Biochemist: The target is maltose O-acetyltransferase from Gammaproteobacteria.

Target sequence: MMKKIKDFIQIQLRQRLLSFNVWYLNRFFGTHIDSTARISLKAKIDKRNGDGIYIGEGTYVAFGVAILAHDMCRHLKADVRIGKNCHIGCNSLILPGVTIGDSCIVAAGAVVTKDVPPNTLVAGNPAVVKKEGIQLNRLGIFPKDSLQ

Starting binder sequence: QNPSFAEIAMMAFVLAAEIYKKDPSEKELKLIYNYLKKYNEESLKKMIEAAAEDPPEEFKEDKDFIRKMLEIANQ

Predicted complex (target, then binder):
């Protein structure tokens, strides 16, 4: 009984924290993150071009992800666009100017140097296509039936 | 790696909102505010002012809490 109440409270606080983080990023860094996206508090969002960061509905960005939207070597801004219902795996790196389509998985630790077509799983450094034709629900979760 | 001010402030703000709902007094809110201001009072005030002007979606039913935090910030 007490453990189930504790777990419920932790889940509710986490939901409020993640919702607050999206509001905070949009309000203070000018990002264009859909209110239903969830961004880990431990993710690193490029402050120098927050206005160039677009994240679609239902996308999840895990801890340790770095989204870079400027090229320091050339002093250029290069927008990053991530589609709907993606899962951006922990500790991955999204380079400036990358567009990631809808329903994509970026595997943990991947370094995304080029655009990712929709419905695609990429992995590695540099990231390469490992699987195509994937279908994802909100927060980048496989539909129950697709696990068969 | 140490948590950022934003991370600490967000966690404290959500916790304070839950505490305020259970015991609507400003005693604990002042303690939380004073702890956070040691990190970066300017950023803390801006966050509270922004929340009062245009609250986060998950805080739209916490207007009394936000108003109280703003009062504390203006003391």

Structural biologist: Every structure and binding effect here is a computational prediction, with no experimental measurement behind it.

Biochemist: What happens to binding when the binder carries M47F?

Structural biologist: It is predicted to deteriorate. Met47, in the binder's third helix, rests against the target's Phe20 and Tyr24, but with phenylalanine there is no reliable placement of the binder. A rigid ring may fit between those aromatics less easily than flexible methionine. The starting design remains the incumbent.

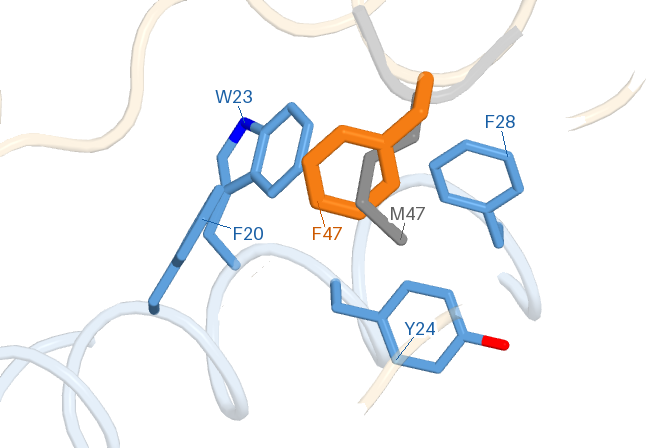
M47F beside the target's Phe20, Trp23, Tyr24 and Phe28, with the old side chain gray, the new one orange and target residues blue. Dashes in these pictures mark polar contacts in a single prediction; only those that persist from model to model count as bonds in the text.

Biochemist: Does K46S weaken binding?

Structural biologist: Yes, sharply, according to the prediction. Lys46, in the same helix, only grazes the target's Phe28, yet the serine variant has no convincing bound arrangement. So faint a contact hardly explains the loss; serine may support the helix less well. We keep lysine.

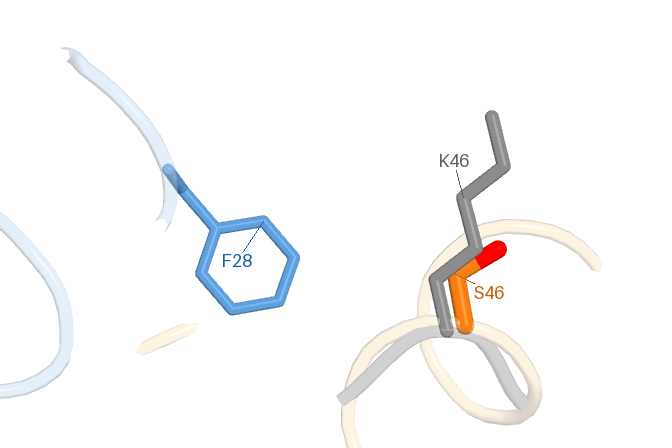
K46S near the target's Phe28, with the variant laid onto the earlier design's pose.

Biochemist: Does binding survive A17D intact?

Structural biologist: No, it is predicted to weaken greatly. Ala17, in the binder's first helix, just brushes the target's Arg16. Aspartate might seem a natural partner for arginine, but the modelled complex becomes uncertain. Perhaps the site is too enclosed for a charge, or aspartate unsettles the helix. Alanine stays.

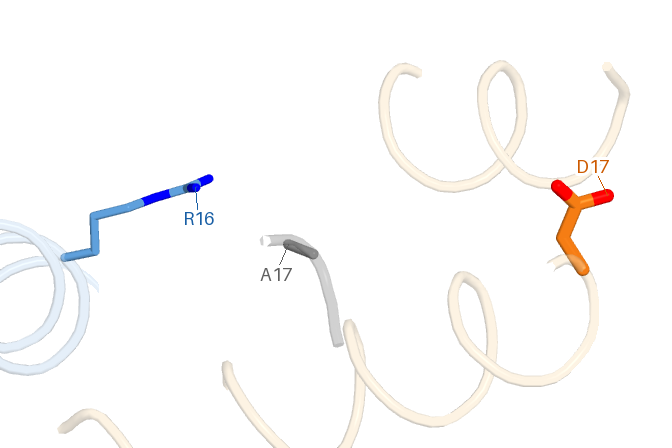
A17D near the target's Arg16, with the variant laid onto the earlier design's pose.

Biochemist: What happens if we go with K21R?

Structural biologist: Predicted binding improves, and this variant becomes the incumbent. Position 21, also in the first helix, holds a positive charge near the target's positive Arg16 both before and after the swap. Arginine spreads its charge more widely than lysine, but the contacts offer no clear reason for the gain.

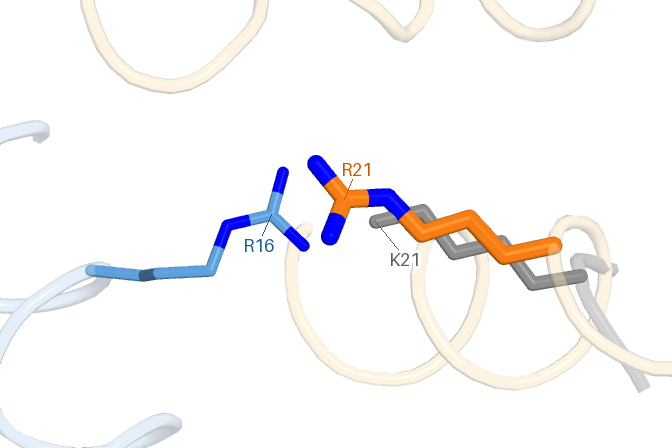
K21R beside the target's Arg16.

Biochemist: Suppose the incumbent acquires M11Y. Which way does binding move?

Structural biologist: Steeply downward, in the prediction. Met11 in the first helix makes a hydrophobic contact with the target's Leu17, whereas the tyrosine variant finds no dependable docking position. A broad ring with a polar tip probably cannot mould itself to that surface as methionine does. The swap is dropped.

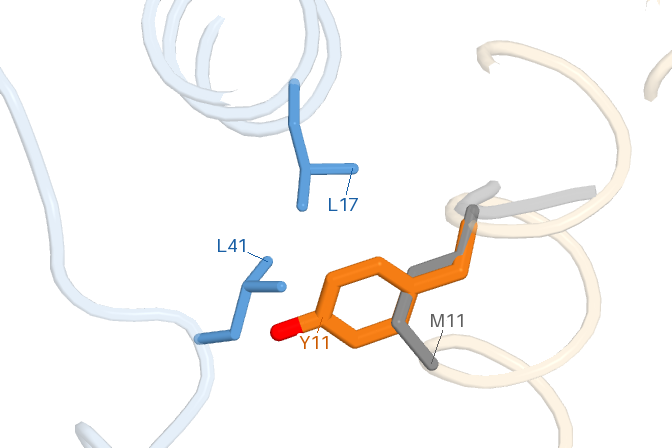
M11Y with the target's Leu17 and Leu41.

Biochemist: How does binding respond when the binder carries A50W?

Structural biologist: It is expected to deteriorate badly. The binder's Ala50, in the third helix, nestles among the target's Trp23, Arg27 and Phe28. With tryptophan, the binder can no longer be placed with confidence. I infer that those large neighbours leave room for a methyl group but not a double ring, so we keep alanine.

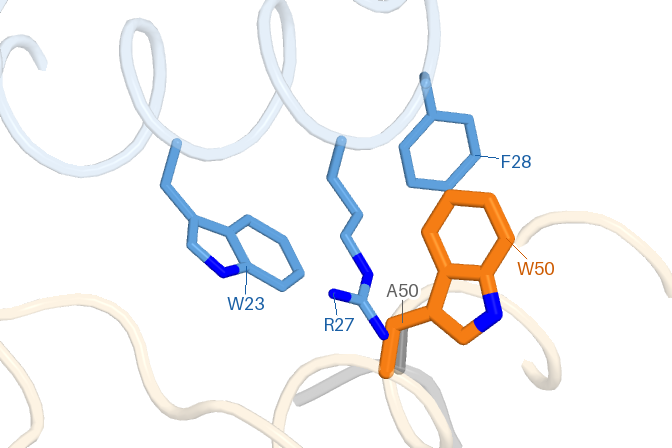
A50W among the target's Trp23, Arg27 and Phe28.

Biochemist: Does L15I weaken binding?

Structural biologist: Yes, the computed loss is large, and leucine stays. Either side chain at this first-helix position only skims the target's Leu13, so the contacts don't account for it. Isoleucine branches next to the backbone, which could disturb the helix or the binder's own core.

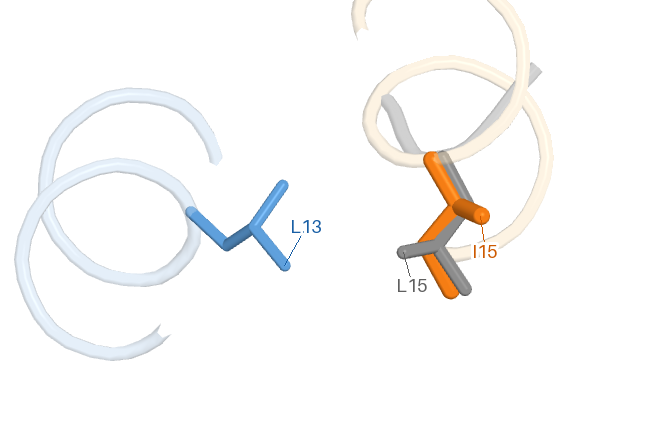
L15I near the target's Leu13.

Biochemist: Does binding come through K46P intact?

Structural biologist: No, it weakens in the prediction. Proline lies more fully against the target's Phe28 than lysine does, but elsewhere the binder's Glu7 loses its salt bridge to the target's Lys42. Proline lacks a backbone NH and may distort the third helix. Like serine, it suggests that lysine helps hold the binder's shape, and the incumbent stands.

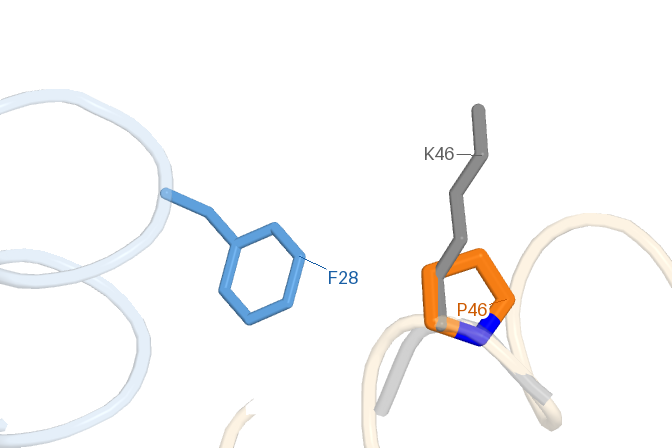
K46P beside the target's Phe28.

Biochemist: What if we go with A51M?

Structural biologist: Predicted binding improves. Ala51 in the third helix scarcely reaches the target's Trp23, while methionine settles against both Trp23 and Phe20, although the binder's Met47 gives up its own contact with Phe20. A long, flexible, nonpolar side chain seems to fill spare room beside those rings. The incumbent now carries K21R+A51M.

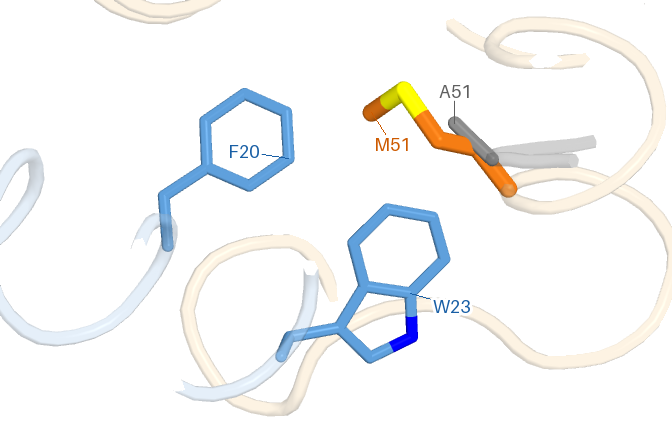
A51M against the target's Phe20 and Trp23.

Biochemist: If that incumbent acquires R21Y, where does binding go?

Structural biologist: Far downward, by the prediction, so arginine stays. Tyrosine removes the positive charge near the target's Arg16, which sounds helpful, yet no trustworthy complex emerges. Repulsion alone evidently doesn't govern this position. Lysine and arginine may both suit it because they are long, flexible and well solvated.

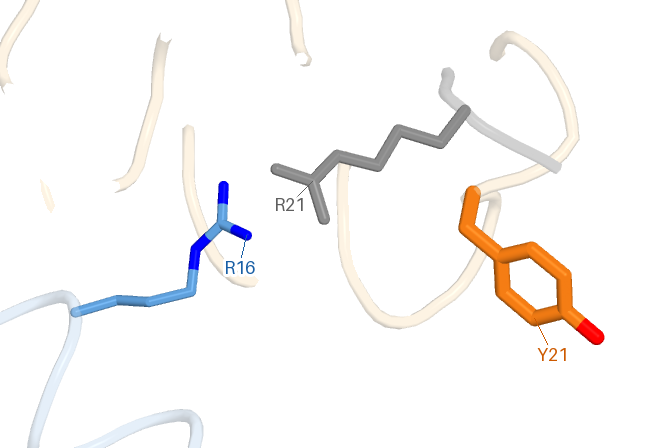
R21Y beside the target's Arg16.

Biochemist: What happens to binding when the binder carries V14I?

Structural biologist: It is predicted to stay about level. Val14 in the first helix leans on the target's Arg16, and isoleucine reaches Leu17 and Phe20 as well. Meanwhile the binder's Asp62 loses its salt bridge to that arginine, and the binder's Glu58 trades a backbone hydrogen bond to it for a salt bridge. Gains and losses may cancel, and we keep valine.

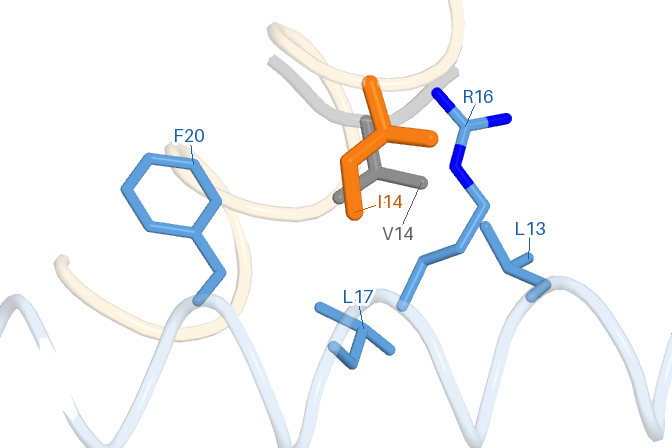
V14I with the target's Leu13, Arg16, Leu17 and Phe20.

Biochemist: Does V14T weaken binding?

Structural biologist: Yes, the predicted drop is severe. Threonine retains the contact with the target's Arg16 and adds one with Leu13, while the binder's Glu58 loses its hydrogen bond to the target's Ser19. Threonine is shaped like valine but has a hydroxyl in place of a methyl. Since isoleucine is tolerated, polarity looks like the problem. Valine stays.

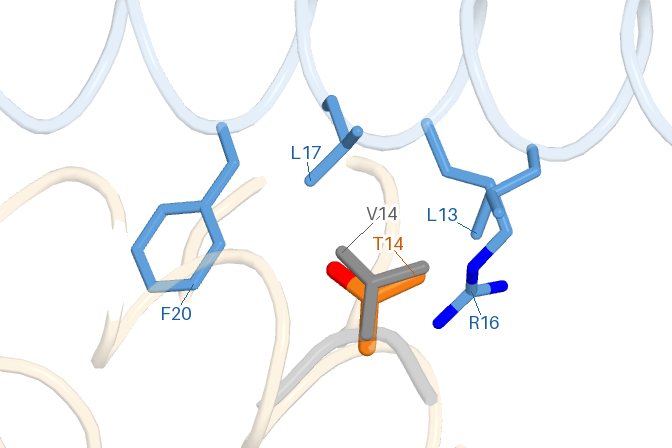
V14T with the target's Leu13, Arg16, Leu17 and Phe20.

Biochemist: Does binding survive F59L intact?

Structural biologist: No, modelled binding weakens, and the swap is discarded. Phe59, in a binder loop, meets the target's Phe20, as does leucine. The binder's Val14 gains contact with that ring, and its Lys46 and Met47 with the target's Phe28. But the binder's Met51 leaves Phe20, and its Glu58 and Asp62 lose their backbone hydrogen bond and salt bridge, respectively, to the target's Arg16. The aromatic side chain may be bracing the loop.

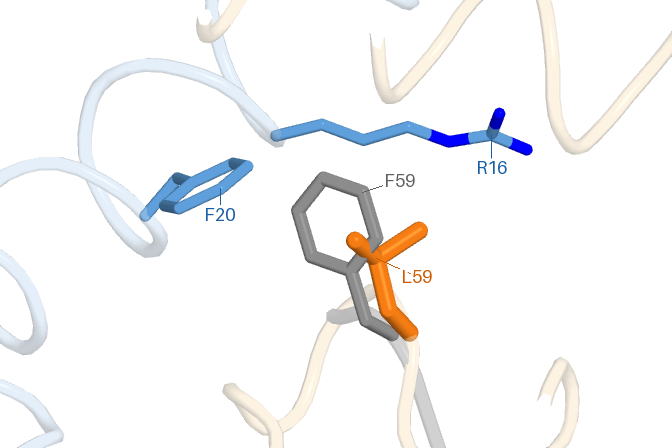
F59L near the target's Arg16 and Phe20.

Biochemist: What happens if we go with E58Q?

Structural biologist: Nothing much; predicted binding is roughly unchanged. Glu58, in that loop, makes a backbone hydrogen bond with the target's Arg16, and both touches and hydrogen-bonds to the target's Ser19. Glutamine preserves all this and adds contact with Phe20. The negative charge appears dispensable, but removing it isn't enough to displace the incumbent.

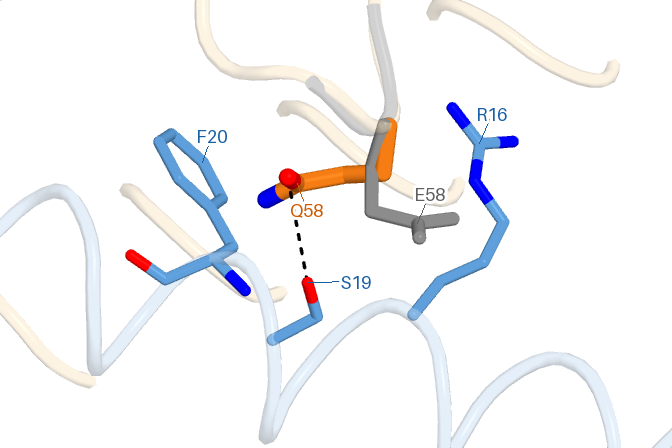
E58Q with the target's Arg16, Ser19 and Phe20.

Biochemist: And if the incumbent acquires E58A, which way does binding move?

Structural biologist: Upward, in the prediction. Alanine gives up the target's Ser19, keeps the backbone hydrogen bond to Arg16 and sits against Phe20. Elsewhere, the binder's Met10 gains contact with the target's Leu41. Glutamine also reaches Phe20 and is also uncharged, so the benefit may come from a small, nonpolar side chain letting the binder seat better. This variant is the new incumbent.

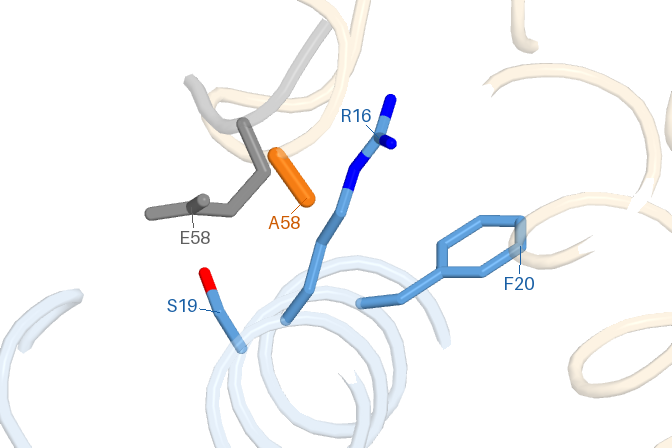
E58A with the target's Arg16, Ser19 and Phe20.

Biochemist: What happens to binding when the binder carries F59V?

Structural biologist: It is predicted to deteriorate. Valine only grazes the target's Arg16 and Phe20, where phenylalanine sits firmly against Phe20. The binder's first helix also changes partners: Val14 gains the target's Phe20 but loses Leu17, Leu15 takes over the target's Leu13 from Glu18, and Met10 loses the target's Leu41. As with leucine, a smaller aliphatic group seems a poor substitute for the ring, which we keep.

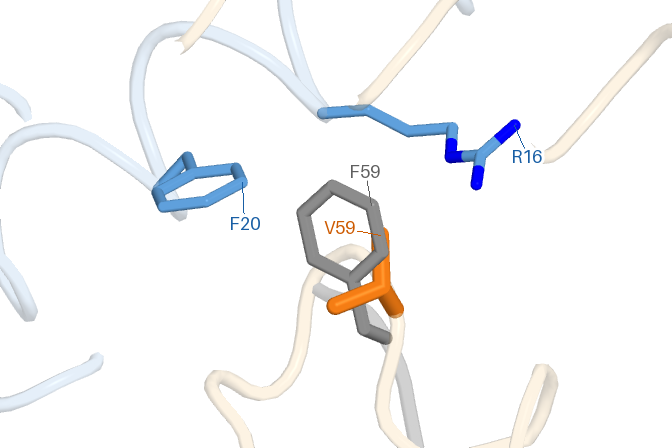
F59V near the target's Arg16 and Phe20.

Biochemist: Which design comes out best overall?

Structural biologist: The one carrying K21R+A51M+E58A. It is predicted to bind far better than the starting design, with a confidently modelled interface.

Final binder sequence: QNPSFAEIAMMAFVLAAEIYRKDPSEKELKLIYNYLKKYNEESLKKMIEAMAEDPPEAFKEDKDFIRKMLEIANQ

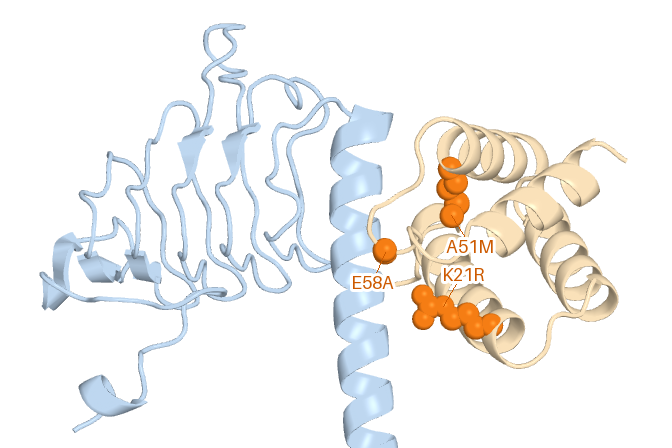
The whole final complex, with the target pale blue, the binder pale orange and the side chains changed by K21R+A51M+E58A as orange spheres.

Biochemist: So what does this target want from a binder?

Structural biologist: The predictions favor nonpolar cover for its helical face, especially Leu17, Phe20, Trp23 and Tyr24. On the binder, that means flexible methionines at 11, 47 and 51, valine or isoleucine at 14, phenylalanine at 59, and small alanines at 50 and 58. The binder's Ala6, Met10, Phe13 and Pro56 complete that surface, though no swap tests them.

Around it, the modelled salt bridges join the binder's Glu18 and Asp62 to the target's Arg16, its Glu53 to the target's Arg27, and its Glu7 to the target's Lys42. Backbone hydrogen bonds link binder positions 54 and 58 to the target's Trp23 and Arg16, respectively. Arginine is preferred at binder position 21 despite the like charge nearby.

The predictions disfavor the aromatic replacements tried at binder positions 11, 21, 47 and 50, threonine at 14, aspartate at 17, and smaller side chains at 59. They also favor keeping the binder's Leu15 and Lys46, which hardly touch the target yet seem to matter.